# A helical minibinder against a CMP/dCMP-type deaminase domain

The target is a CMP/dCMP-type deaminase domain-containing protein.

Target sequence: MFYGAFILKKSDLSLVITEMNNKLECPLWHGEVNCIRRFYELPKETRPNTKDCIFFSSHEPCSLCLSAITWSGFDNFYYLFGHEDTRDSFEMPHDLKIMKEVFNCEPGSYNKKNFYWKCYSLKDMIKNCIEDENERKEIQERINKISKKYEEMFQIMKNYDSFKFSYL

Starting binder sequence: SEIEILLIVLMVQEQAEAIKLMLRIVLRQRRKEKIEDDDDDDDDDDEEEELKRLEERNKGEMEERLSRILERFNER

Predicted complex (target, then binder):
């Protein structure tokens, strides 16, 4: 599955950095973690304080990524696709098992507002902030196109892996 | 490989679309939070122009990122 993240400055909304998952290089390189890693590789003079940044993840973060966001000091994050949109992901059951086995926590839940940050679902924000019905429909169509493209990319990758196995 | 290059291009394009969506929603949220202040609302034109400027700036940065990724990928 493909996951992306990016960081904007709060002040002018300029793009600081964007990344995607790269589990071929390292299993820890989820989109969020890889984005944070690359953020700290930026020259110190160009790297804003995380408190002055907006963090975005394409998909609602797992427990690894929630911790990385917390440790990095971001006081917010936004996501487009929630856990209900990623139930076919191989990583969702793995994260639930980690929560149960490692942390002895009931699976699937975290505090959406807490001492460290507040998170926002973009889908909920569309409902709350976009009052014009035609504008809502336009935005929903853009979301549907993004979702369909992610499904297409996932199917392409699955077929590529199957083809690779066939030759081995 | 050509398939991996295609996937990278598609992912970068979808990230760019997600950034555009995010910018629109965040600008709108900020506008609602300011509405208690003295907003004389010719600001709709300013919001749209600001969004276009941000999108163009971020598009350039996304294109540069794609070029760097493709360069590294073509080496191996």
């Amino acid at each position: 599955m493909f996951y992306g993240a990016f960081i904007l400055k709060k002040s002018d909304l300029s793009l600081v950095i964007t990344e995607m998952n790269n589990k071929l290089e390292c299993p820890l390189w989820h989109g969020e973690v890889n984005c944070i890693r690359r953020f700290y590789e930026l020259p110190k003079e160009t790297r804003p304080n995380t408190k002055d940044c907006i963090f975005f993840s394409s998909h609602e973060p797992c427990s690894l990524c929630l911790s990385a966001i917390t440790w990095s000091g971001f006081d917010n994050f936004y996501y487009l696709f929630g856990h209900e949109d990623t139930r076919d992901s191989f990583e969702m059951p793995h994260d639930l098992k980690i929560m149960k086995e490692v942390f002895n926590c009931e699976p699937g839940s975290y505090n959406k507002k807490n001492f460290y940050w507040k998170c926002y679902s973009l889908k909920d924000m569309i409902k709350n902030c976009i009052e014009d019905e035609n504008e809502r429909k336009e935005i929903q169509e853009r979301i549907n196109k993004i979702s369909k493209k992610y499904e297409e990319m996932f199917q392409i990758m699955k077929n590529y892996d199957s083809f690779k196995f066939s030759y081995l | 490989s050509e398939i991996e290059i295609l996937l990278i291009v598609l992912m970068v394009q979808e990230q760019a679309e997600a950034i555009k969506l995010m910018l629109r929603i965040v600008l709108r949220q900020r506008r609602k939070e300011k509405i208690e202040d003295d907003d004389d609302d010719d600001d709709d034109d300013d919001e749209e122009e600001e969004l276009k400027r941000l999108e163009e700036r971020n598009k350039g940065e996304m294109e540069e990122r794609l070029s760097r990724i493709l360069e590294r990928f073509n080496e191996r």

All structures and binding effects described here, however plausible, are computed predictions rather than measurements.

## The first helix and its flanking contacts

The binder mutant Leu21Val/Leu27Ala scores level with the parent sequence (the best design so far, here the starting one), which stays in place. Val21 gives up the target's Leu80 and Ile139 but keeps Ile143 and meets Arg142, while Ala27 no longer reaches the target's Leu13. Neither leucine's full length appears essential.

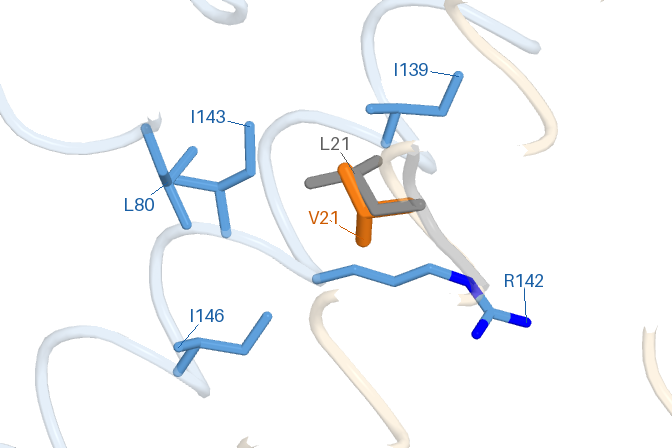
Leu21Val beside Leu80, Ile139, Arg142 and Ile143, with the old side chain gray, the new one orange and target residues blue. In every panel, a dashed line is a polar contact in that particular model; the discussion ignores those that don't recur across predictions.

Arg24Glu/Lys32Met is a poorer predicted binder than the parent sequence. Reversing the charge at position 24 trades a salt bridge with the target's Glu135 for one with its Arg142 and gives up packing on its Ile139. Met32 still touches the target's Cys129 but cannot keep lysine's hydrogen bond to the Asn128 backbone. The new ion pair seems not to cover these losses.

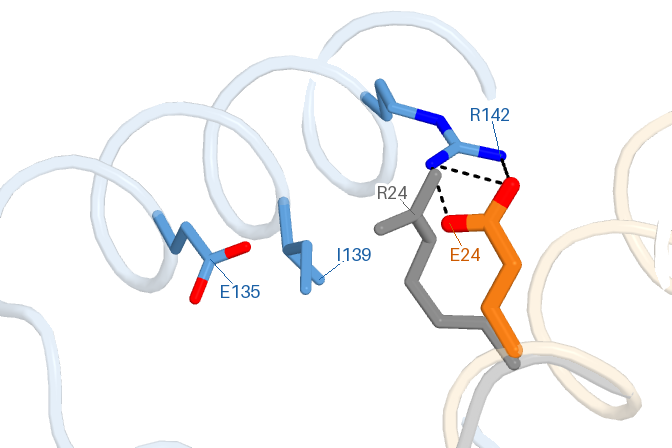
Arg24Glu with the target's Glu135, Ile139 and Arg142.

With Glu14Asp/Arg65Leu, predicted binding is essentially unchanged. Asp14 stays against the target's Lys149 and adds Ile146, while Leu65, on the second helix, spreads from the target's Thr18 to Glu19 and Met20. The broader packing brings no net gain, and neither mutation is kept.

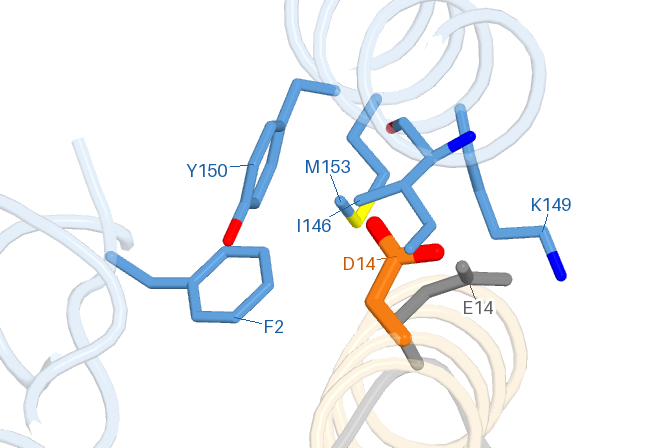
Glu14Asp among the target's Ile146, Lys149 and Tyr150.

Met11Glu/Leu54Phe scores far below the parent sequence, and no reliable complex emerges. Met11 lay against the target's Phe2 and Met20, and Leu54 against its Leu13. Stripping water from a carboxylate in such oily surroundings is a likely cost, though the bulkier Phe54 may also interfere.

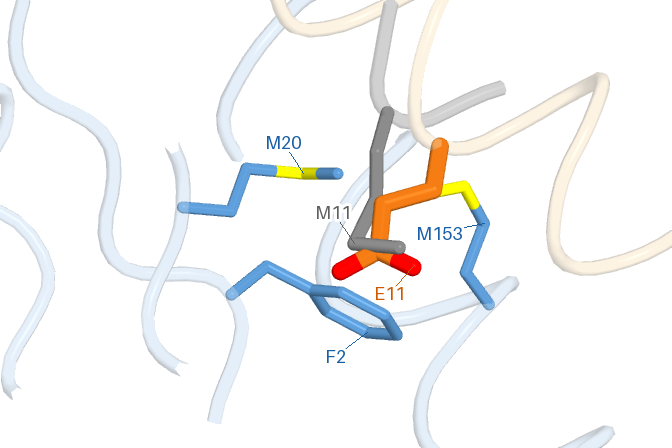
Met11Glu near the target's Phe2, Met20 and Met153.

Glu14Arg/Glu17Gln makes a poorer predicted binder. Arg14 leaves the target's Lys149 for Ile146 and Tyr150, hydrogen bonding to the latter, and Gln17 adds Lys149 to its contact with Ile146. Exchanging two acids for a base and an amide may suit this lysine-bearing stretch less well. Elsewhere, the binder's Leu7 and Leu21 lose some hydrophobic packing.

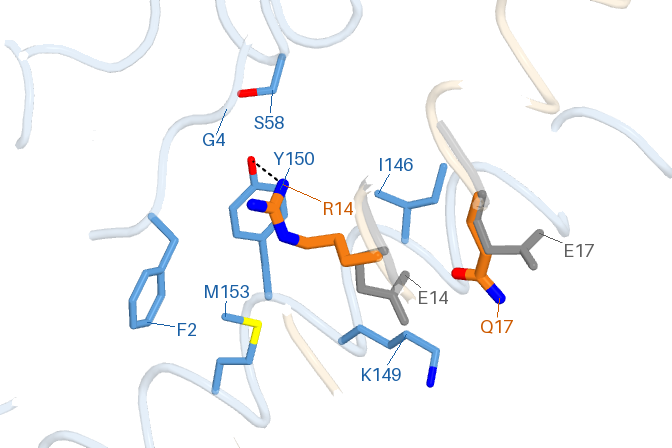
Glu14Arg/Glu17Gln facing the target's Ile146, Lys149 and Tyr150.

## The patch around the target's Leu122 and Met125

The mutant Ile25Met/Gln29Phe scores below the parent sequence. Met25 retains the target's Leu122, Met125 and Ile126 and adds Ile130. Phe29 meets the target's Tyr120 but forfeits glutamine's hydrogen bond to Tyr78. The binder's Met22 and Val26 also lose packing, suggesting that the larger side chains disturb their neighbours' fit.

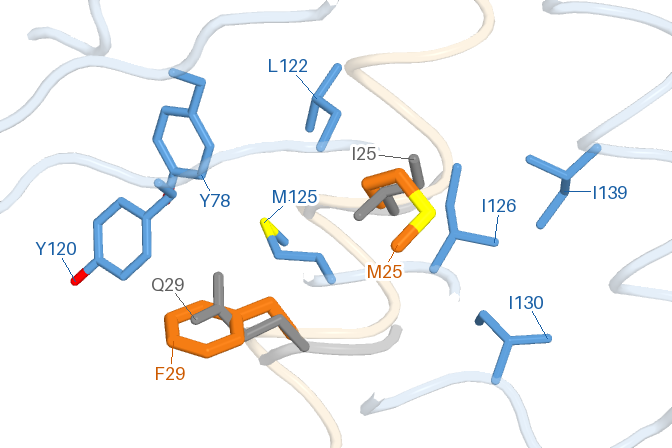
Ile25Met/Gln29Phe with the target's Tyr78, Tyr120, Leu122, Met125 and Ile126.

Ile25Gln/Met62Phe is a far poorer predicted binder, with no dependable placement on the target. An amide now replaces the isoleucine that filled the target's Leu122, Met125 and Ile126 patch, where it would probably lack hydrogen-bond partners. A rigid ring also replaces the methionine that lay on the target's Leu15 and Thr18, so the cause may be shared.

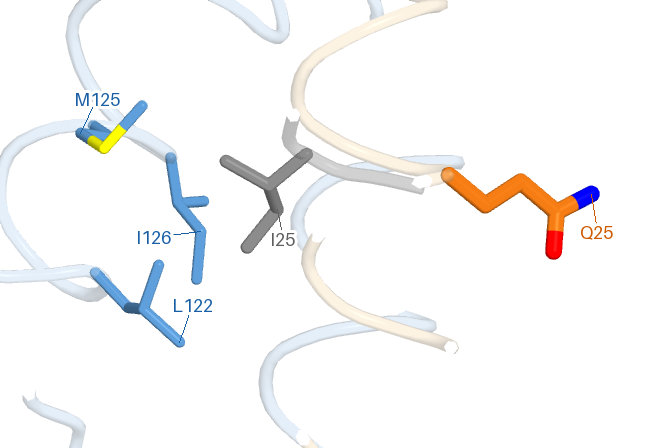
Ile25Gln, laid onto the parent sequence's pose, beside the target's Leu122, Met125 and Ile126.

## The middle and ends of the first helix

Met11Phe/Glu14Gln scores above the parent sequence and takes its place. Where methionine touched the target's Phe2 and Met20, Phe11 spans Gly4, Glu19, Met20 and Met153. Gln14 keeps the target's Lys149 and adds Tyr150, and the binder's Gln15 now hydrogen bonds to the target's Ala5 backbone. A flat ring plausibly fills the space that glycine leaves open, although either mutation could supply the gain.

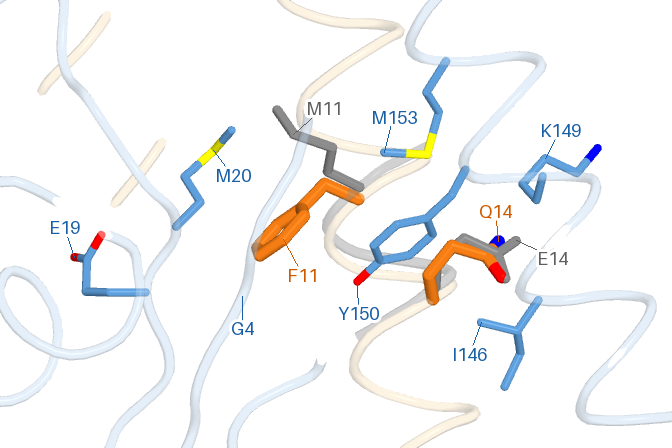
Met11Phe/Glu14Gln among the target's Gly4, Glu19, Met20, Lys149, Tyr150 and Met153.

Leu21Lys/Asn58Thr scores far below the new parent sequence and yields no trustworthy pose. Leu21 rested on the target's Arg142, so lysine would bring like charges together beside a group of isoleucines. Asn58 hydrogen bonded to the backbone of the target's Leu13 and Leu15, which the shorter threonine may be unable to reach.

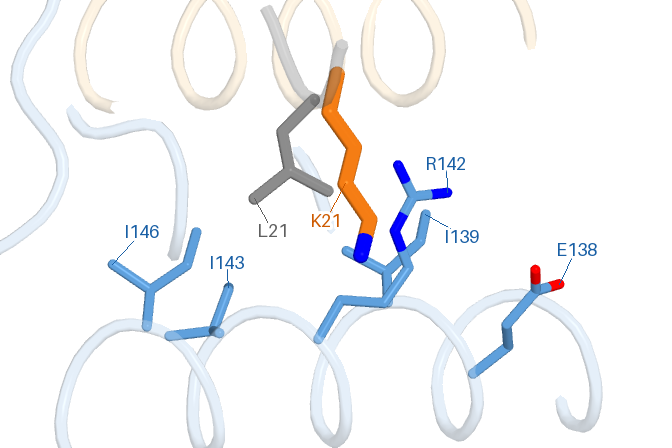
Leu21Lys, laid onto the parent sequence's pose, near the target's Ile139, Arg142, Ile143 and Ile146.

Ile3Arg/Lys32Ile scores about the same as the parent sequence and is not retained. Arg3 lies on the target's Tyr160 as isoleucine did, and Ile32 exchanges the hydrogen bond to the target's Asn128 backbone for packing on Cys129. Both ends of the helix seem tolerant, so that bond alone is unlikely to explain the decline with Arg24Glu/Lys32Met.

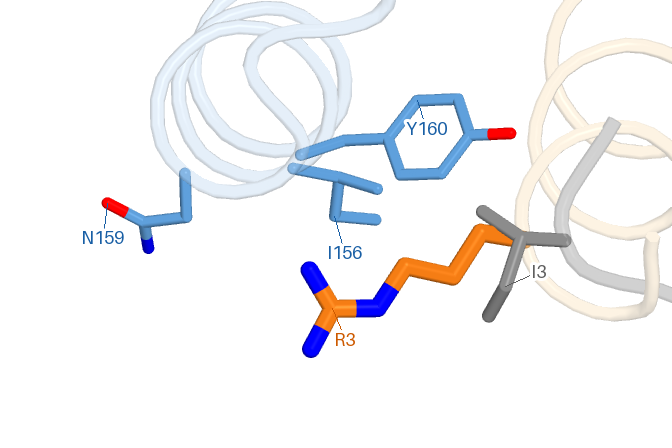
Ile3Arg beside the target's Ile156, Asn159 and Tyr160.

Leu23Ile/Gln29Val leaves predicted binding about where it was, and the parent sequence stands. Ile23 only grazes the target's Leu13, which leucine covered more fully. Val29 touches the target's Cys129 in place of Met125 and cannot hydrogen bond to Tyr78. That bond therefore looks dispensable, which points toward fit as the difficulty with Ile25Met/Gln29Phe.

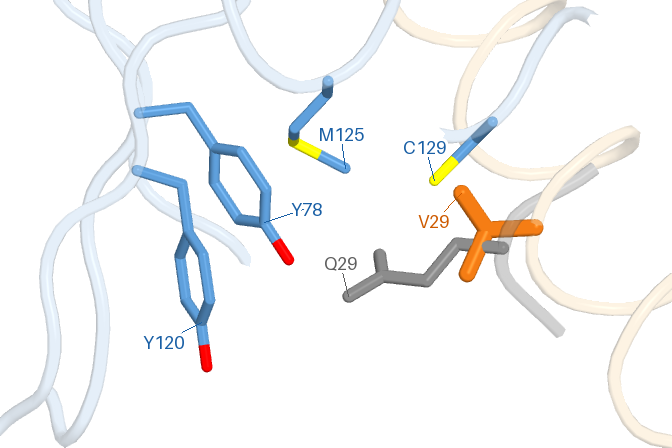
Gln29Val with the target's Tyr78, Tyr120, Met125 and Cys129.

## The site around the target's Gly4

Leu10Asn/Phe11Tyr is a poorer predicted binder. Asn10 still meets the target's Met153, but now sets a polar group against it. Tyr11 keeps the target's Gly4 and Met20 and picks up Phe2, losing Glu19 and Met153, while the binder's Gln15 loses its backbone hydrogen bond. The hydroxyl may displace the ring, and asparagine may also weaken the helix.

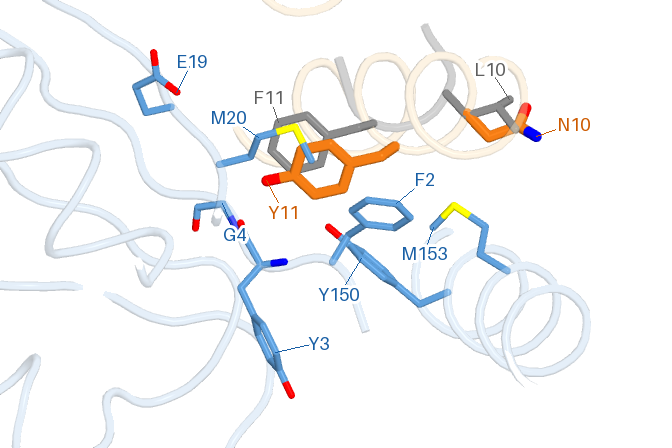
Leu10Asn/Phe11Tyr among the target's Phe2, Gly4, Met20 and Met153.

Gln15Met/Ile19Ala scores on a par with the parent sequence and is not carried forward. Met15 gives up hydrogen bonds to the target's Ala5 backbone and Thr18, packing instead across Gly4, Ala5, Phe6 and Phe56. Ala19 keeps the target's Phe6 but loses Leu15. New nonpolar contact may roughly offset what the two positions surrender.

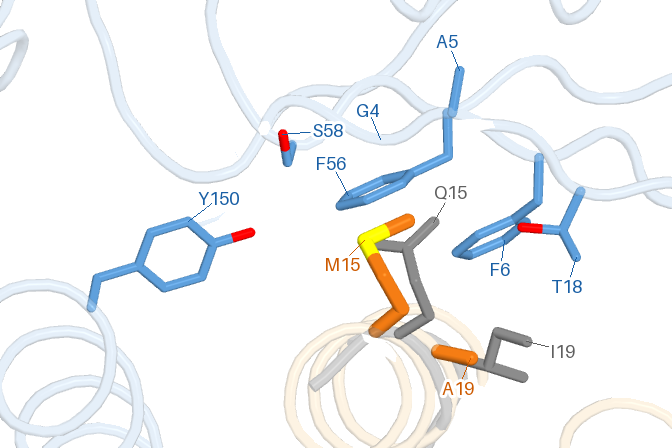
Gln15Met/Ile19Ala with the target's Gly4, Ala5, Phe6, Thr18 and Phe56.

Gln14Asn/Gln15Tyr is a far poorer predicted binder. Tyr15 preserves the hydrogen bonds to the target's Ala5 and Thr18, and Asn14 loses Tyr150 but bonds to the target's Ile146 backbone. The binder's Phe11, however, loses the target's Gly4, Glu19 and Met153. Crowding by tyrosine is possible, but Phe11 also shed contacts in the previous mutant, so the size of the drop is not fully explained.

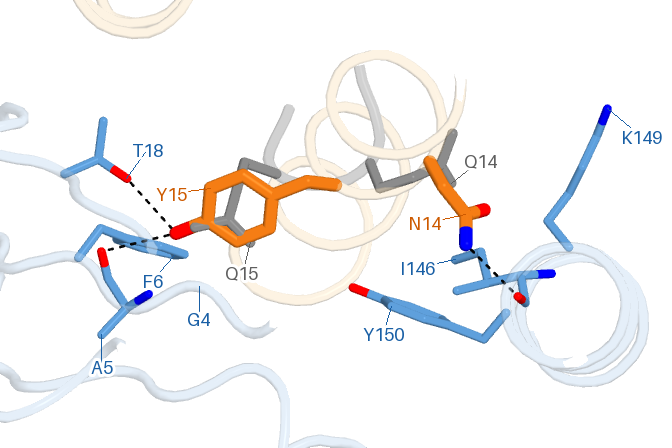
Gln14Asn/Gln15Tyr near the target's Gly4, Ala5, Thr18, Ile146 and Lys149.

Phe11Leu/Arg28Ser scores below the parent sequence. Leu11 remains in hydrophobic company, with the target's Phe2, Met20, Tyr150 and Met153, but no longer covers Gly4 or Glu19. Ser28 barely reaches the target's Cys129, Ile130 and Glu135, where arginine provided both packing and a salt bridge. Either loss could account for the decline.

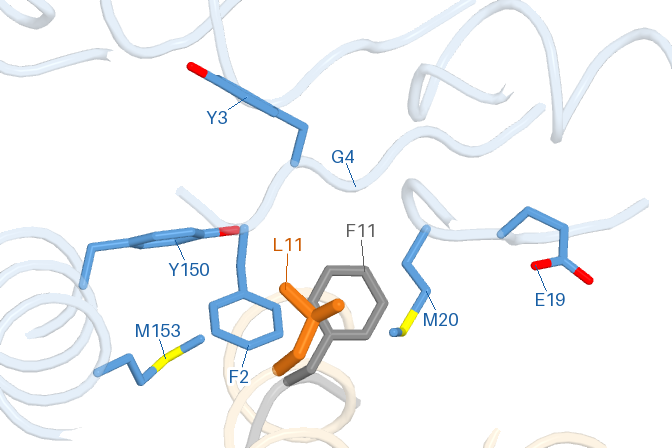
Phe11Leu among the target's Phe2, Gly4, Met20, Tyr150 and Met153.

Gln15Ala/Lys20His also gives a poorer predicted binder. Ala15 loses glutamine's hydrogen bonds and, unlike methionine, offers almost no packing in return, only brushing the target's Thr18. His20 hydrogen bonds to and rests on the target's Arg142, which lysine scarcely touched, but this apparently does not make up for the vacated space.

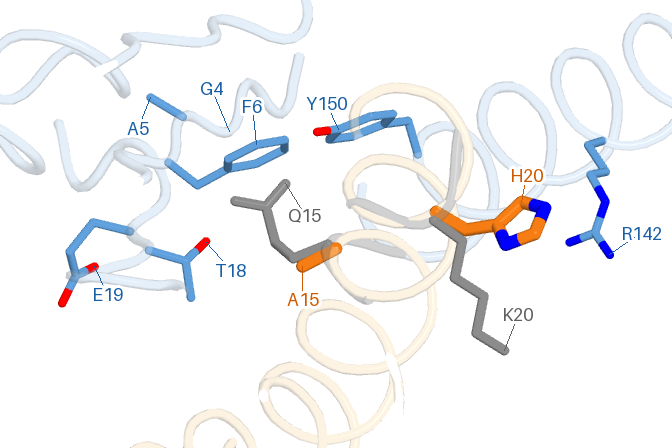
Gln15Ala/Lys20His with the target's Gly4, Ala5, Thr18 and Arg142.

## The loop and the second helix

Asp38Gln/Glu61Lys scores far above the parent sequence and replaces it. Position 38, in the binder's acidic loop, makes no lasting target contact before or after. Lys61 keeps glutamate's contact with the target's Leu15 and adds Ser14. These small changes do not explain so large a gain. Both mutations make the binder less negative, which might ease repulsion within it or near the target's Asp12.

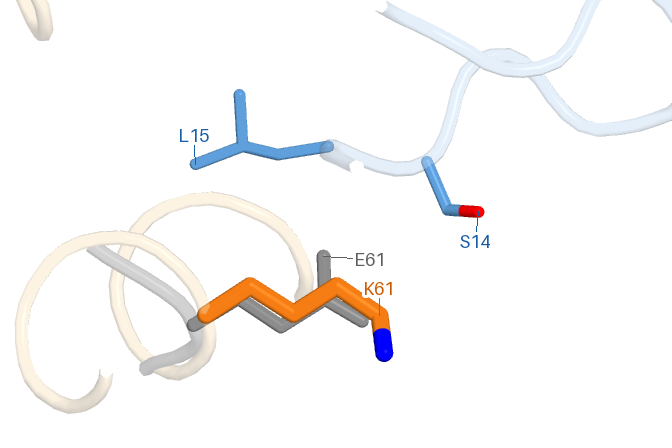
Glu61Lys beside the target's Ser14 and Leu15.

Ile25Leu/Arg72Lys is a poorer predicted binder than this parent sequence. Leu25 touches the same target residues as isoleucine (Leu122, Met125, Ile126 and Ile130), yet the binder's Met22 loses Leu122, hinting that branching matters to the fit. Lys72 comes away from the target, giving up arginine's salt bridge with Glu19 and its packing on Arg38.

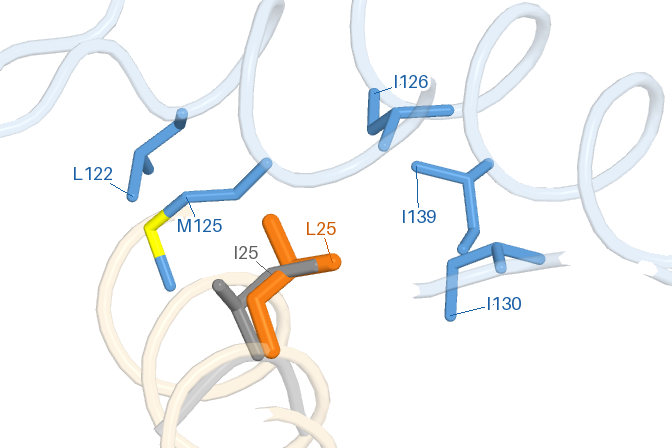
Ile25Leu among the target's Leu122, Met125, Ile126 and Ile130.

## What the target asks of a binder

The best design overall carries Met11Phe/Glu14Gln/Asp38Gln/Glu61Lys and is a far better predicted binder than the starting sequence.

Final binder sequence: SEIEILLIVLFVQQQAEAIKLMLRIVLRQRRKEKIEDQDDDDDDDDEEEELKRLEERNKGKMEERLSRILERFNER

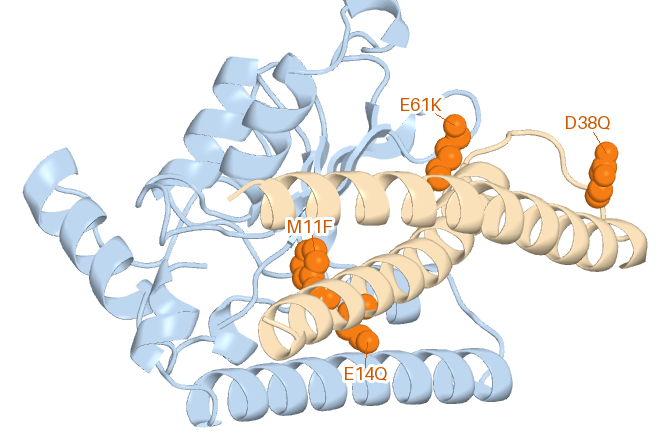
The final complex, with the target pale blue, the binder pale orange and the side chains that differ from the start as orange spheres.

The predictions favor a long helix with a hydrophobic face, though mutations came in pairs and individual roles remain inferences. On the binder, phenylalanine suits position 11, over the target's Gly4 and Met20, and isoleucine suits position 25, against its Leu122, Met125 and Ile126. Leu7 and Met22 pack broadly but were never varied. Position 21 accepts leucine or valine, and position 15 accepts glutamine or methionine, long enough to fill the site without a ring's bulk.

Around this core, the predictions favor Gln14 beside the target's Tyr150, Arg24 and Arg28 against its Glu135, Arg72 against its Glu19, and Asn58 bonded to its backbone, together with the less acidic Gln38/Lys61 pair. Positions 3, 23, 27 and 65 appear more forgiving. The changes to avoid are charged or polar groups at hydrophobic positions 11, 21 and 25, and a very large or very small side chain at position 15.